The starting design was an antibody Fv bound, in the model, to coenzyme PQQ synthesis protein D from Alphaproteobacteria, with loops from its heavy chain (HC) and light chain (LC) gathered around a charged turn between two target strands.

Starting design: VH: QVQLVQSGAEVKKPGASVKVSCKASGYIFTRVGIHWVRQAPGQGLEWMGRINHNPDDIKYAPRLQDRVTMTRDTSTSTVYMELSSLRSEDTAVYYCARLSSSDASFAYWGQGTTVTVSS VL: DVVMTQSPLSLPVTLGQPASISCKSSQSLLDYYGDSLLNWFQQRPGQSPRRLIYEASNRASGVPDRFSGSGSGTDFTLKISRVEAEDVGVYYCMQIRVFPRTFGQGTRLEIK

Target: MSGEAADDTAAAPADRMPEGGVPRLLRGVRIRYDEARETHMLLAPERALRLDPVAAAVLAEVDGVRSVAQIVDHLAETYAAPRDTIATDVRKLLLDLVDKRMMEVTP

Structure prediction before any mutation:
Amino acid sequence: MSGEAADDTAAAPADRMPEGGVPRLLRGVRIRYDEARETHMLLAPERALRLDPVAAAVLAEVDGVRSVAQIVDHLAETYAAPRDTIATDVRKLLLDLVDKRMMEVTP
Amino acid sequence: QVQLVQSGAEVKKPGASVKVSCKASGYIFTRVGIHWVRQAPGQGLEWMGRINHNPDDIKYAPRLQDRVTMTRDTSTSTVYMELSSLRSEDTAVYYCARLSSSDASFAYWGQGTTVTVSS
Amino acid sequence: DVVMTQSPLSLPVTLGQPASISCKSSQSLLDYYGDSLLNWFQQRPGQSPRRLIYEASNRASGVPDRFSGSGSGTDFTLKISRVEAEDVGVYYCMQIRVFPRTFGQGTRLEIK
């Protein structure tokens, strides 16, 4: 007879930004355009982050309703770019903002 | 990698107009504006204006606002600067420039377009 | 318009020696975030301007570390710790705090 040790935590380690997740900015976080720098700023109560044009474009699609997959699909079509590249960049940006406590994702 | 490529040299008579183009290439033509700066022979730099990606957001230097028009063609990633009622003091090299996407520095400059106004 | 005043306007320097250029603005260039919105440029003979310093003290990518910027508000300095032959050219400060954007008159650096 053989016992199998199931690693049921195998589903846990990877996906803090699943493509089915719905991202949204946290309360008190907003986007503002800085005229002098010609760049969007992501403002939170204790900090401001400069957004490059790609980050600003991604966040313009974040509405608390669309999933990451829907956002990635739209951006890949809009910029005529490889979906895998868009998906990687979008997920990286959104995860960084979650880590900075500026964003959350609802599975 | 962003390049800004300008149209070629122009010779004009007083009273004419000139239209200089600035084409962005290499990277996504996106949300930063194109600035125009000119330099008369042996002189310093003079800011002329900026046209943003937002068509309602154009700023002109007050000294030139009655004679300068800036436009863009998104389909060709090209910005145009037109200066009317040319005078001899408009003889200059005309540069387009834009900010870096990551900071407030002017990372990208066109090669310059020489405009000569002579009778 | 914000007036930007550079001094000196002509700067002969011995190769290998330091150089210092002053730029003063007629009003404060501090913004909402506490940054001074002043840029420095180099223009070599026959070339387009090239960025050196942004926000008064930040060296732009690819700029040698012998270039440094300092100052805040209305008074700014560009320093070259050890002038090299390729540093010959005209140096400009520029404010981006308000419209219209304005430049200093330029400082012509030459090797004597």

Binder residues are marked HC or LC and numbered sequentially along each chain; unmarked residues belong to the target. All structures and all verdicts on binding came from prediction, with nothing measured.

HC Arg50 formed salt bridges with Glu35 and Glu38, and HC His35 hydrogen-bonded to Glu38. LC Asp31, LC Asp35 and LC Glu55 paired with Arg37, while LC Tyr33 lay against Arg37 and Met41. Beyond the turn, HC Ser101 rested on Pro53. Each variant was compared with the baseline, the best design up to that point.

The first variant, HC R50S, was predicted to be neutral and was not kept. Serine gave up both salt bridges and made no lasting contact, while HC Pro55 settled against target Tyr33. The bridges may have contributed little overall, or the new packing may have offset their loss.

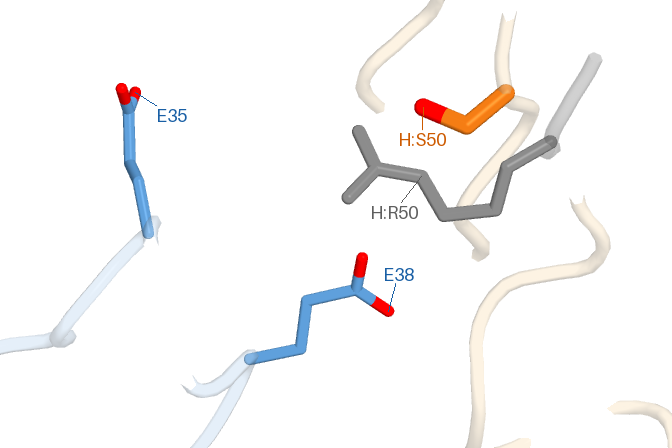
HC R50S beside target Glu35 and Glu38, with the old side chain gray, the new one orange and target residues blue. Throughout, dashed lines are the polar contacts of just the one model drawn; a bond that most other predictions lack is treated as absent in the text.

HC R50N/LC Y33D was predicted to be deleterious. The complex could not be placed reliably, so its contacts were unknown. Since HC Arg50 had just seemed dispensable, the likelier cause was replacing the aromatic ring against Arg37 and Met41 with a short acid.

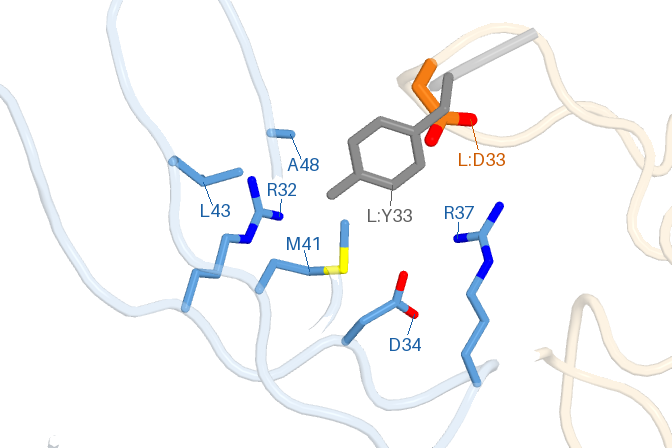
LC Y33D with target residues including Arg37, Met41, Leu43 and Ala48.

HC S101D was predicted to be beneficial and became the baseline. Aspartate lay against Pro53 just as serine had, so the contacts did not explain the gain.

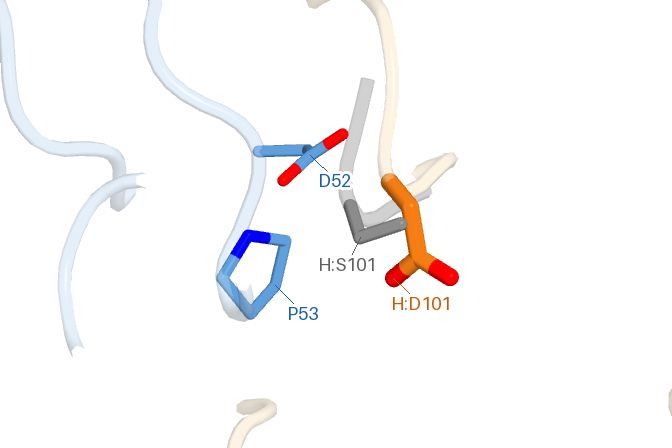
HC S101D beside target Asp52 and Pro53.

At the adjacent position, HC S100E was predicted to be deleterious. The serine had made no persistent target contact, and the variant gave no dependable binding geometry. A longer, charged side chain may have disturbed the shape of CDR-H3.

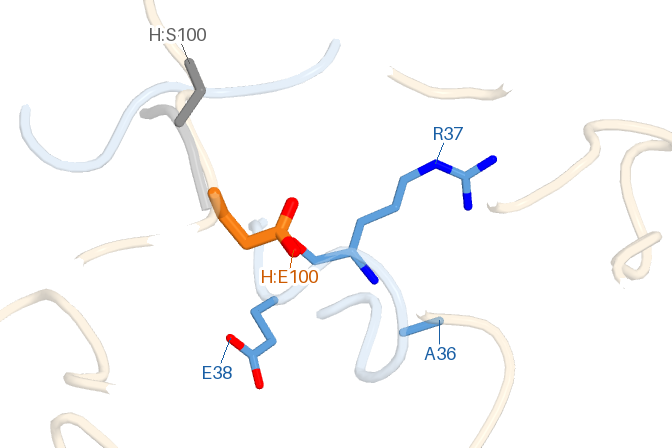
HC S100E with target Ala36, Arg37 and Glu38.

The pair HC V32Y/LC Y32E was predicted to be beneficial, and both mutations were carried forward. Neither original residue had engaged the target steadily. Now HC Tyr32 packed against Pro53, a common pairing of aromatic and proline rings, and LC Glu32 formed a salt bridge with target Arg32. HC His53 also met target Tyr33, while HC Leu99 left Arg37. Either mutation could have supplied the gain.

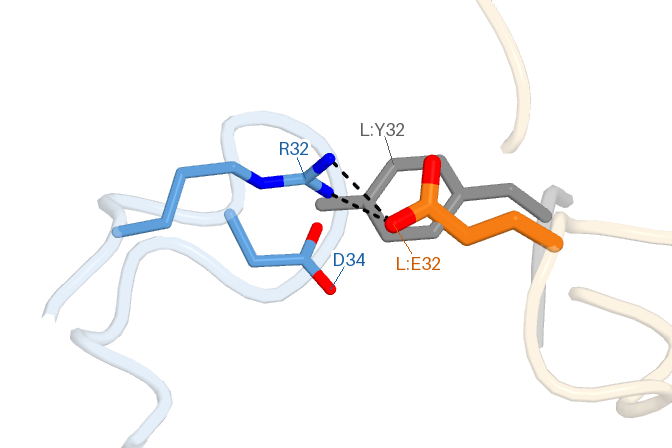
LC Y32E beside target Arg32 and Asp34.

For LC F99H the prediction was neutral, and phenylalanine stayed. Histidine preserved the packing against Glu35 and added a hydrogen bond to it, which perhaps only repaid the cost of taking polar groups out of water.

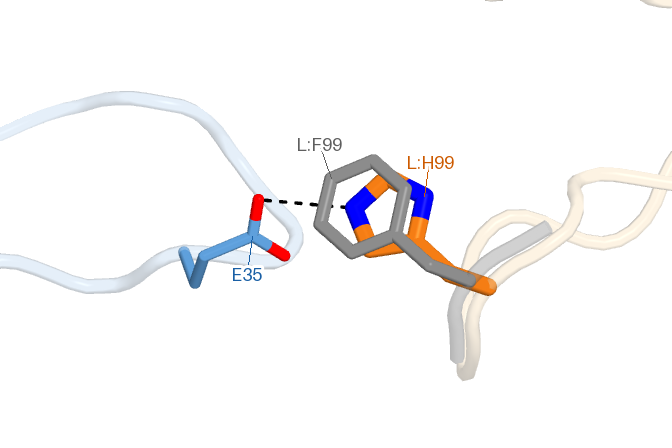
LC F99H beside target Glu35.

HC Y32M/LC E55Q, predicted to be beneficial, became the next baseline. The flexible methionine maintained contact with Pro53. Glutamine gave up salt bridges to target Arg37 and Arg50 and merely grazed Arg37. Nearby packing shifted, with HC Asp101 gaining contact with Pro53 and LC Asp35 with Arg37, while HC His35 and HC Ala104 lost packing on the turn.

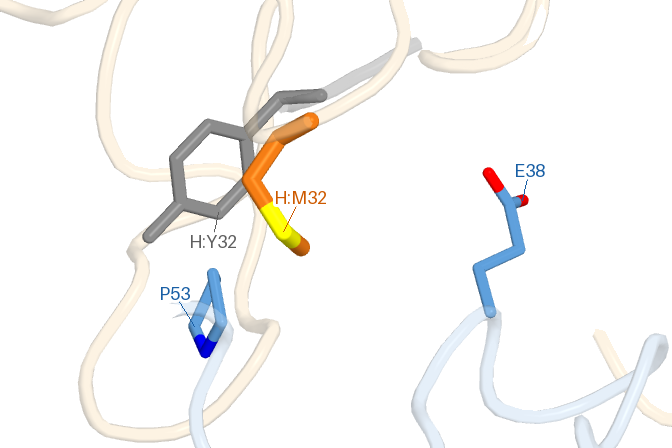
HC Y32M with target Glu38 and Pro53.

The reversion LC Q55E was predicted to be deleterious. Glutamate recovered its bridge to Arg37, but, among other shifts, LC Tyr33 lost its packing there and HC Arg31 left Pro53. Glutamine was therefore preferred in this setting, possibly because Arg37 already had acidic partners and another unsettled the packing around it.

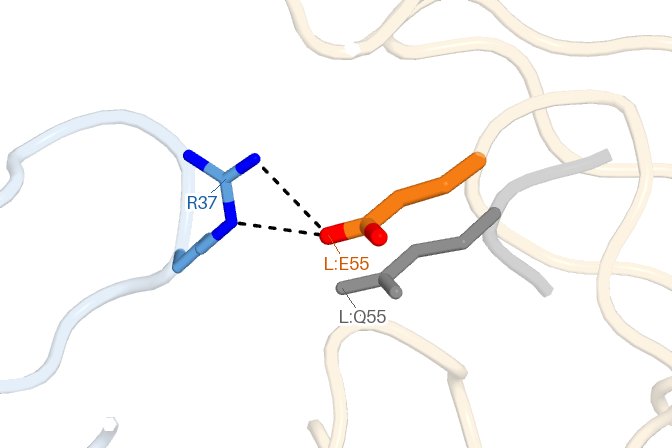
LC Q55E beside target Arg37.

The other reversion, HC M32Y, was also predicted to be deleterious, so methionine stayed. Both side chains touched Pro53, but with tyrosine LC Leu37 lost contact with Ala36 and Arg37. The ring may have altered how this particular baseline sat on the turn.

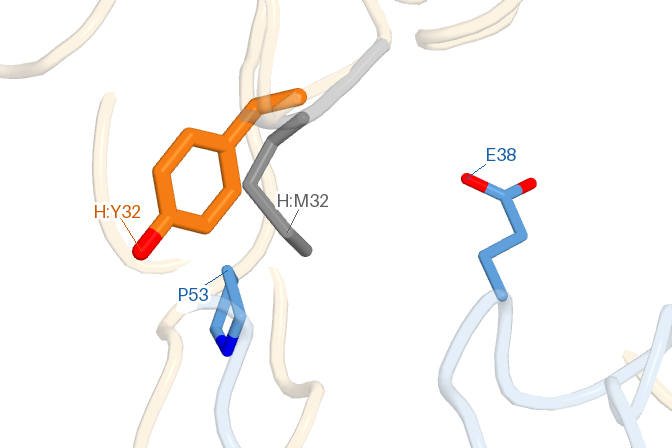
HC M32Y with target Glu38 and Pro53.

HC R31L was predicted to be beneficial and was retained. Arginine had touched only Pro53, whereas leucine reached Pro53, Val54 and Tyr79, although LC Leu37 slipped off Ala36. Those three helical residues form a largely nonpolar patch, which a branched hydrocarbon probably covered better than a charged side chain could.

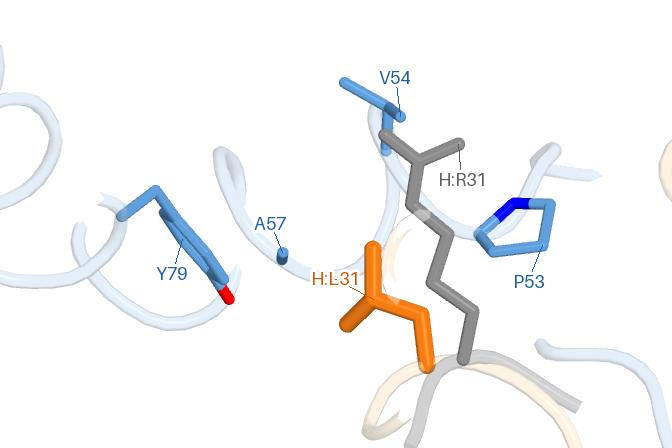
HC R31L with target Pro53, Val54, Ala57 and Tyr79.

On its own, HC R50N was predicted to be neutral, leaving the baseline unchanged. A hydrogen bond to Glu38 replaced the two salt bridges, HC His53 gained contact with His40, and HC Asn52 lost its hydrogen bond to target Tyr33. Though seen on a later baseline, this tolerance pointed again to LC Y33D as the harmful half of the earlier pair.

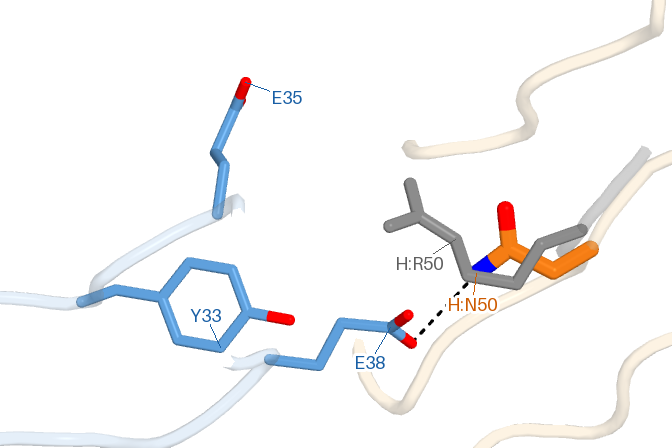
HC R50N with target Tyr33, Glu35 and Glu38.

HC I28L/LC D35N was predicted to be strongly deleterious. HC Leu28 met Val54 instead of Tyr79, and HC Leu31 lost its own contact with Val54. LC Asn35 only brushed Arg37, where aspartate had both packed and formed a salt bridge, and LC Leu37 also came away from that arginine. Both the nonpolar patch and the charged turn were disturbed, so the loss could not be assigned to one mutation.

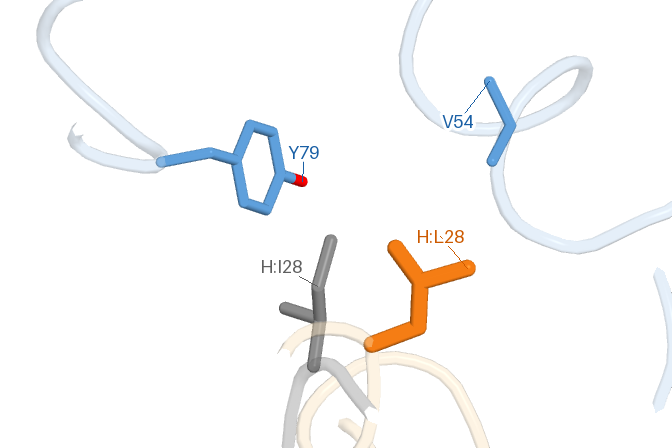
HC I28L beside target Val54 and Tyr79.

A strongly deleterious effect was likewise predicted for LC L37E. Glutamate exchanged leucine's packing against Arg37 for a salt bridge, and LC Asp35 lost packing there too. As with LC Q55E, an extra acid near Arg37 was unfavorable, plausibly because it crowded the existing carboxylates. Here it also removed nonpolar cover from the arginine's long side chain.

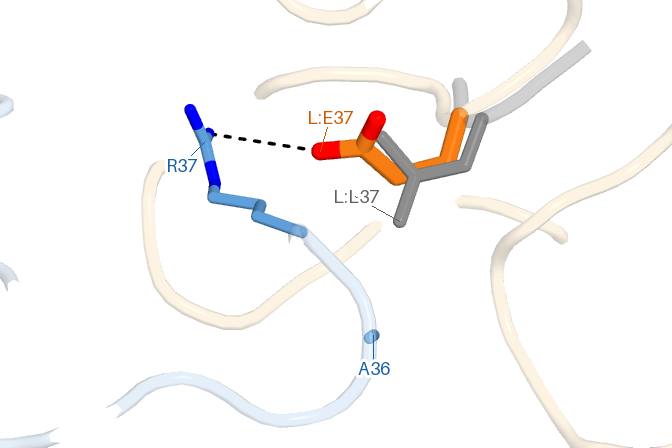
LC L37E beside target Ala36 and Arg37.

HC R50L/LC E32Q was predicted to be neutral and was not adopted. Leucine kept the packing against Glu38 without either salt bridge. Glutamine traded the bridge to target Arg32 for a hydrogen bond to Asp34. Elsewhere, HC Leu31 reached Ala57 and LC Tyr33 lost a hydrogen bond to Arg32. Neither charge appeared essential, although opposing effects could have cancelled.

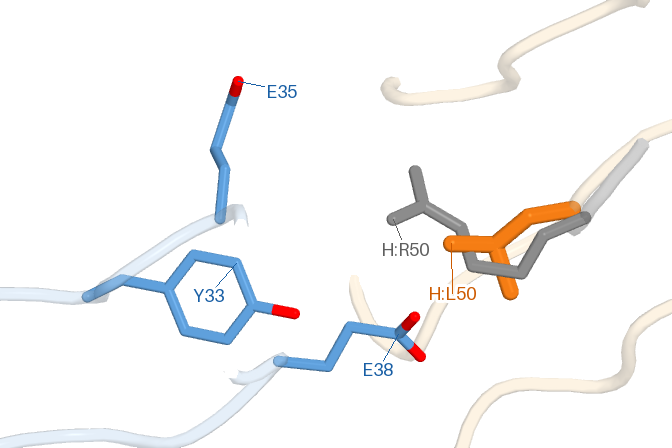
HC R50L with target Tyr33, Glu35 and Glu38.

The triple variant HC M32Y/HC D103Q/LC I96V was predicted to be beneficial and became the baseline. Tyrosine kept the Pro53 contact, HC Gln103 lost the aspartate's marginal contact with target Arg50, and LC Val96 skimmed Ala36 as isoleucine had. HC Ala104 regained packing against Arg37, and HC Asp101 moved from Pro53 to Asp52 despite their like charges. Because HC M32Y alone had been unfavorable earlier, its effect either depended on its surroundings or was outweighed by the other mutations. The contacts did not settle which.

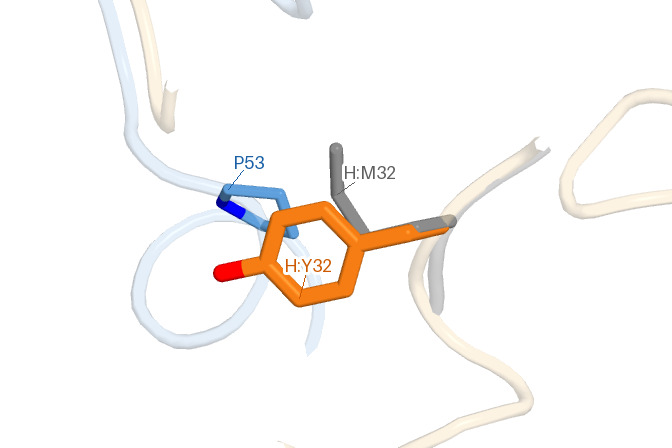
HC M32Y beside target Pro53.

This variant was the best overall, with a confidently modelled interface, and was predicted to be far better than the start. It carried HC R31L/V32Y/S101D/D103Q and LC Y32E/E55Q/I96V.

Final design: VH: QVQLVQSGAEVKKPGASVKVSCKASGYIFTLYGIHWVRQAPGQGLEWMGRINHNPDDIKYAPRLQDRVTMTRDTSTSTVYMELSSLRSEDTAVYYCARLSDSQASFAYWGQGTTVTVSS VL: DVVMTQSPLSLPVTLGQPASISCKSSQSLLDEYGDSLLNWFQQRPGQSPRRLIYQASNRASGVPDRFSGSGSGTDFTLKISRVEAEDVGVYYCMQVRVFPRTFGQGTRLEIK

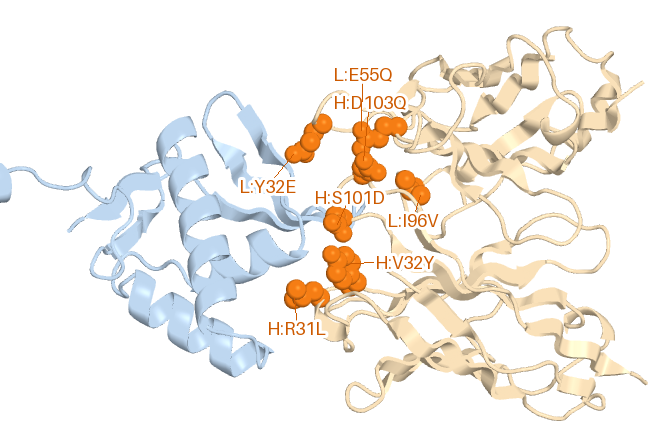
The final complex, with the target pale blue, the binder pale orange and side chains that differ from the start as orange spheres.

Taken together, the predictions favored a binder that held the charged turn while covering the nonpolar patch. At Arg37 they favored a mix of charge and packing: acids at LC 31 and LC 35, an aromatic ring at LC 33 extending to Met41, Leu43 and Ala48, leucine at LC 37, and uncharged glutamine at LC 55. On Pro53, Val54, Ala57 and Tyr79 they favored hydrophobic CDR-H1 side chains, most clearly leucine at HC 31, flanked by isoleucine at HC 28 and, depending on context, methionine or tyrosine at HC 32. Aspartate was preferred to serine at HC 101.

Glu35 and Glu38 had several partners in the final model, including HC His35, HC Lys59, LC Phe99 and LC Arg101, which may explain why HC 50 tolerated small, polar and nonpolar replacements. The predictions argued against extra acids at LC 37, LC 55 and HC 100, probably against losing the ring at LC 33, and against altering HC Ile28 and LC Asp35 together. Around Arg37, preserving packing was favored over adding another salt bridge.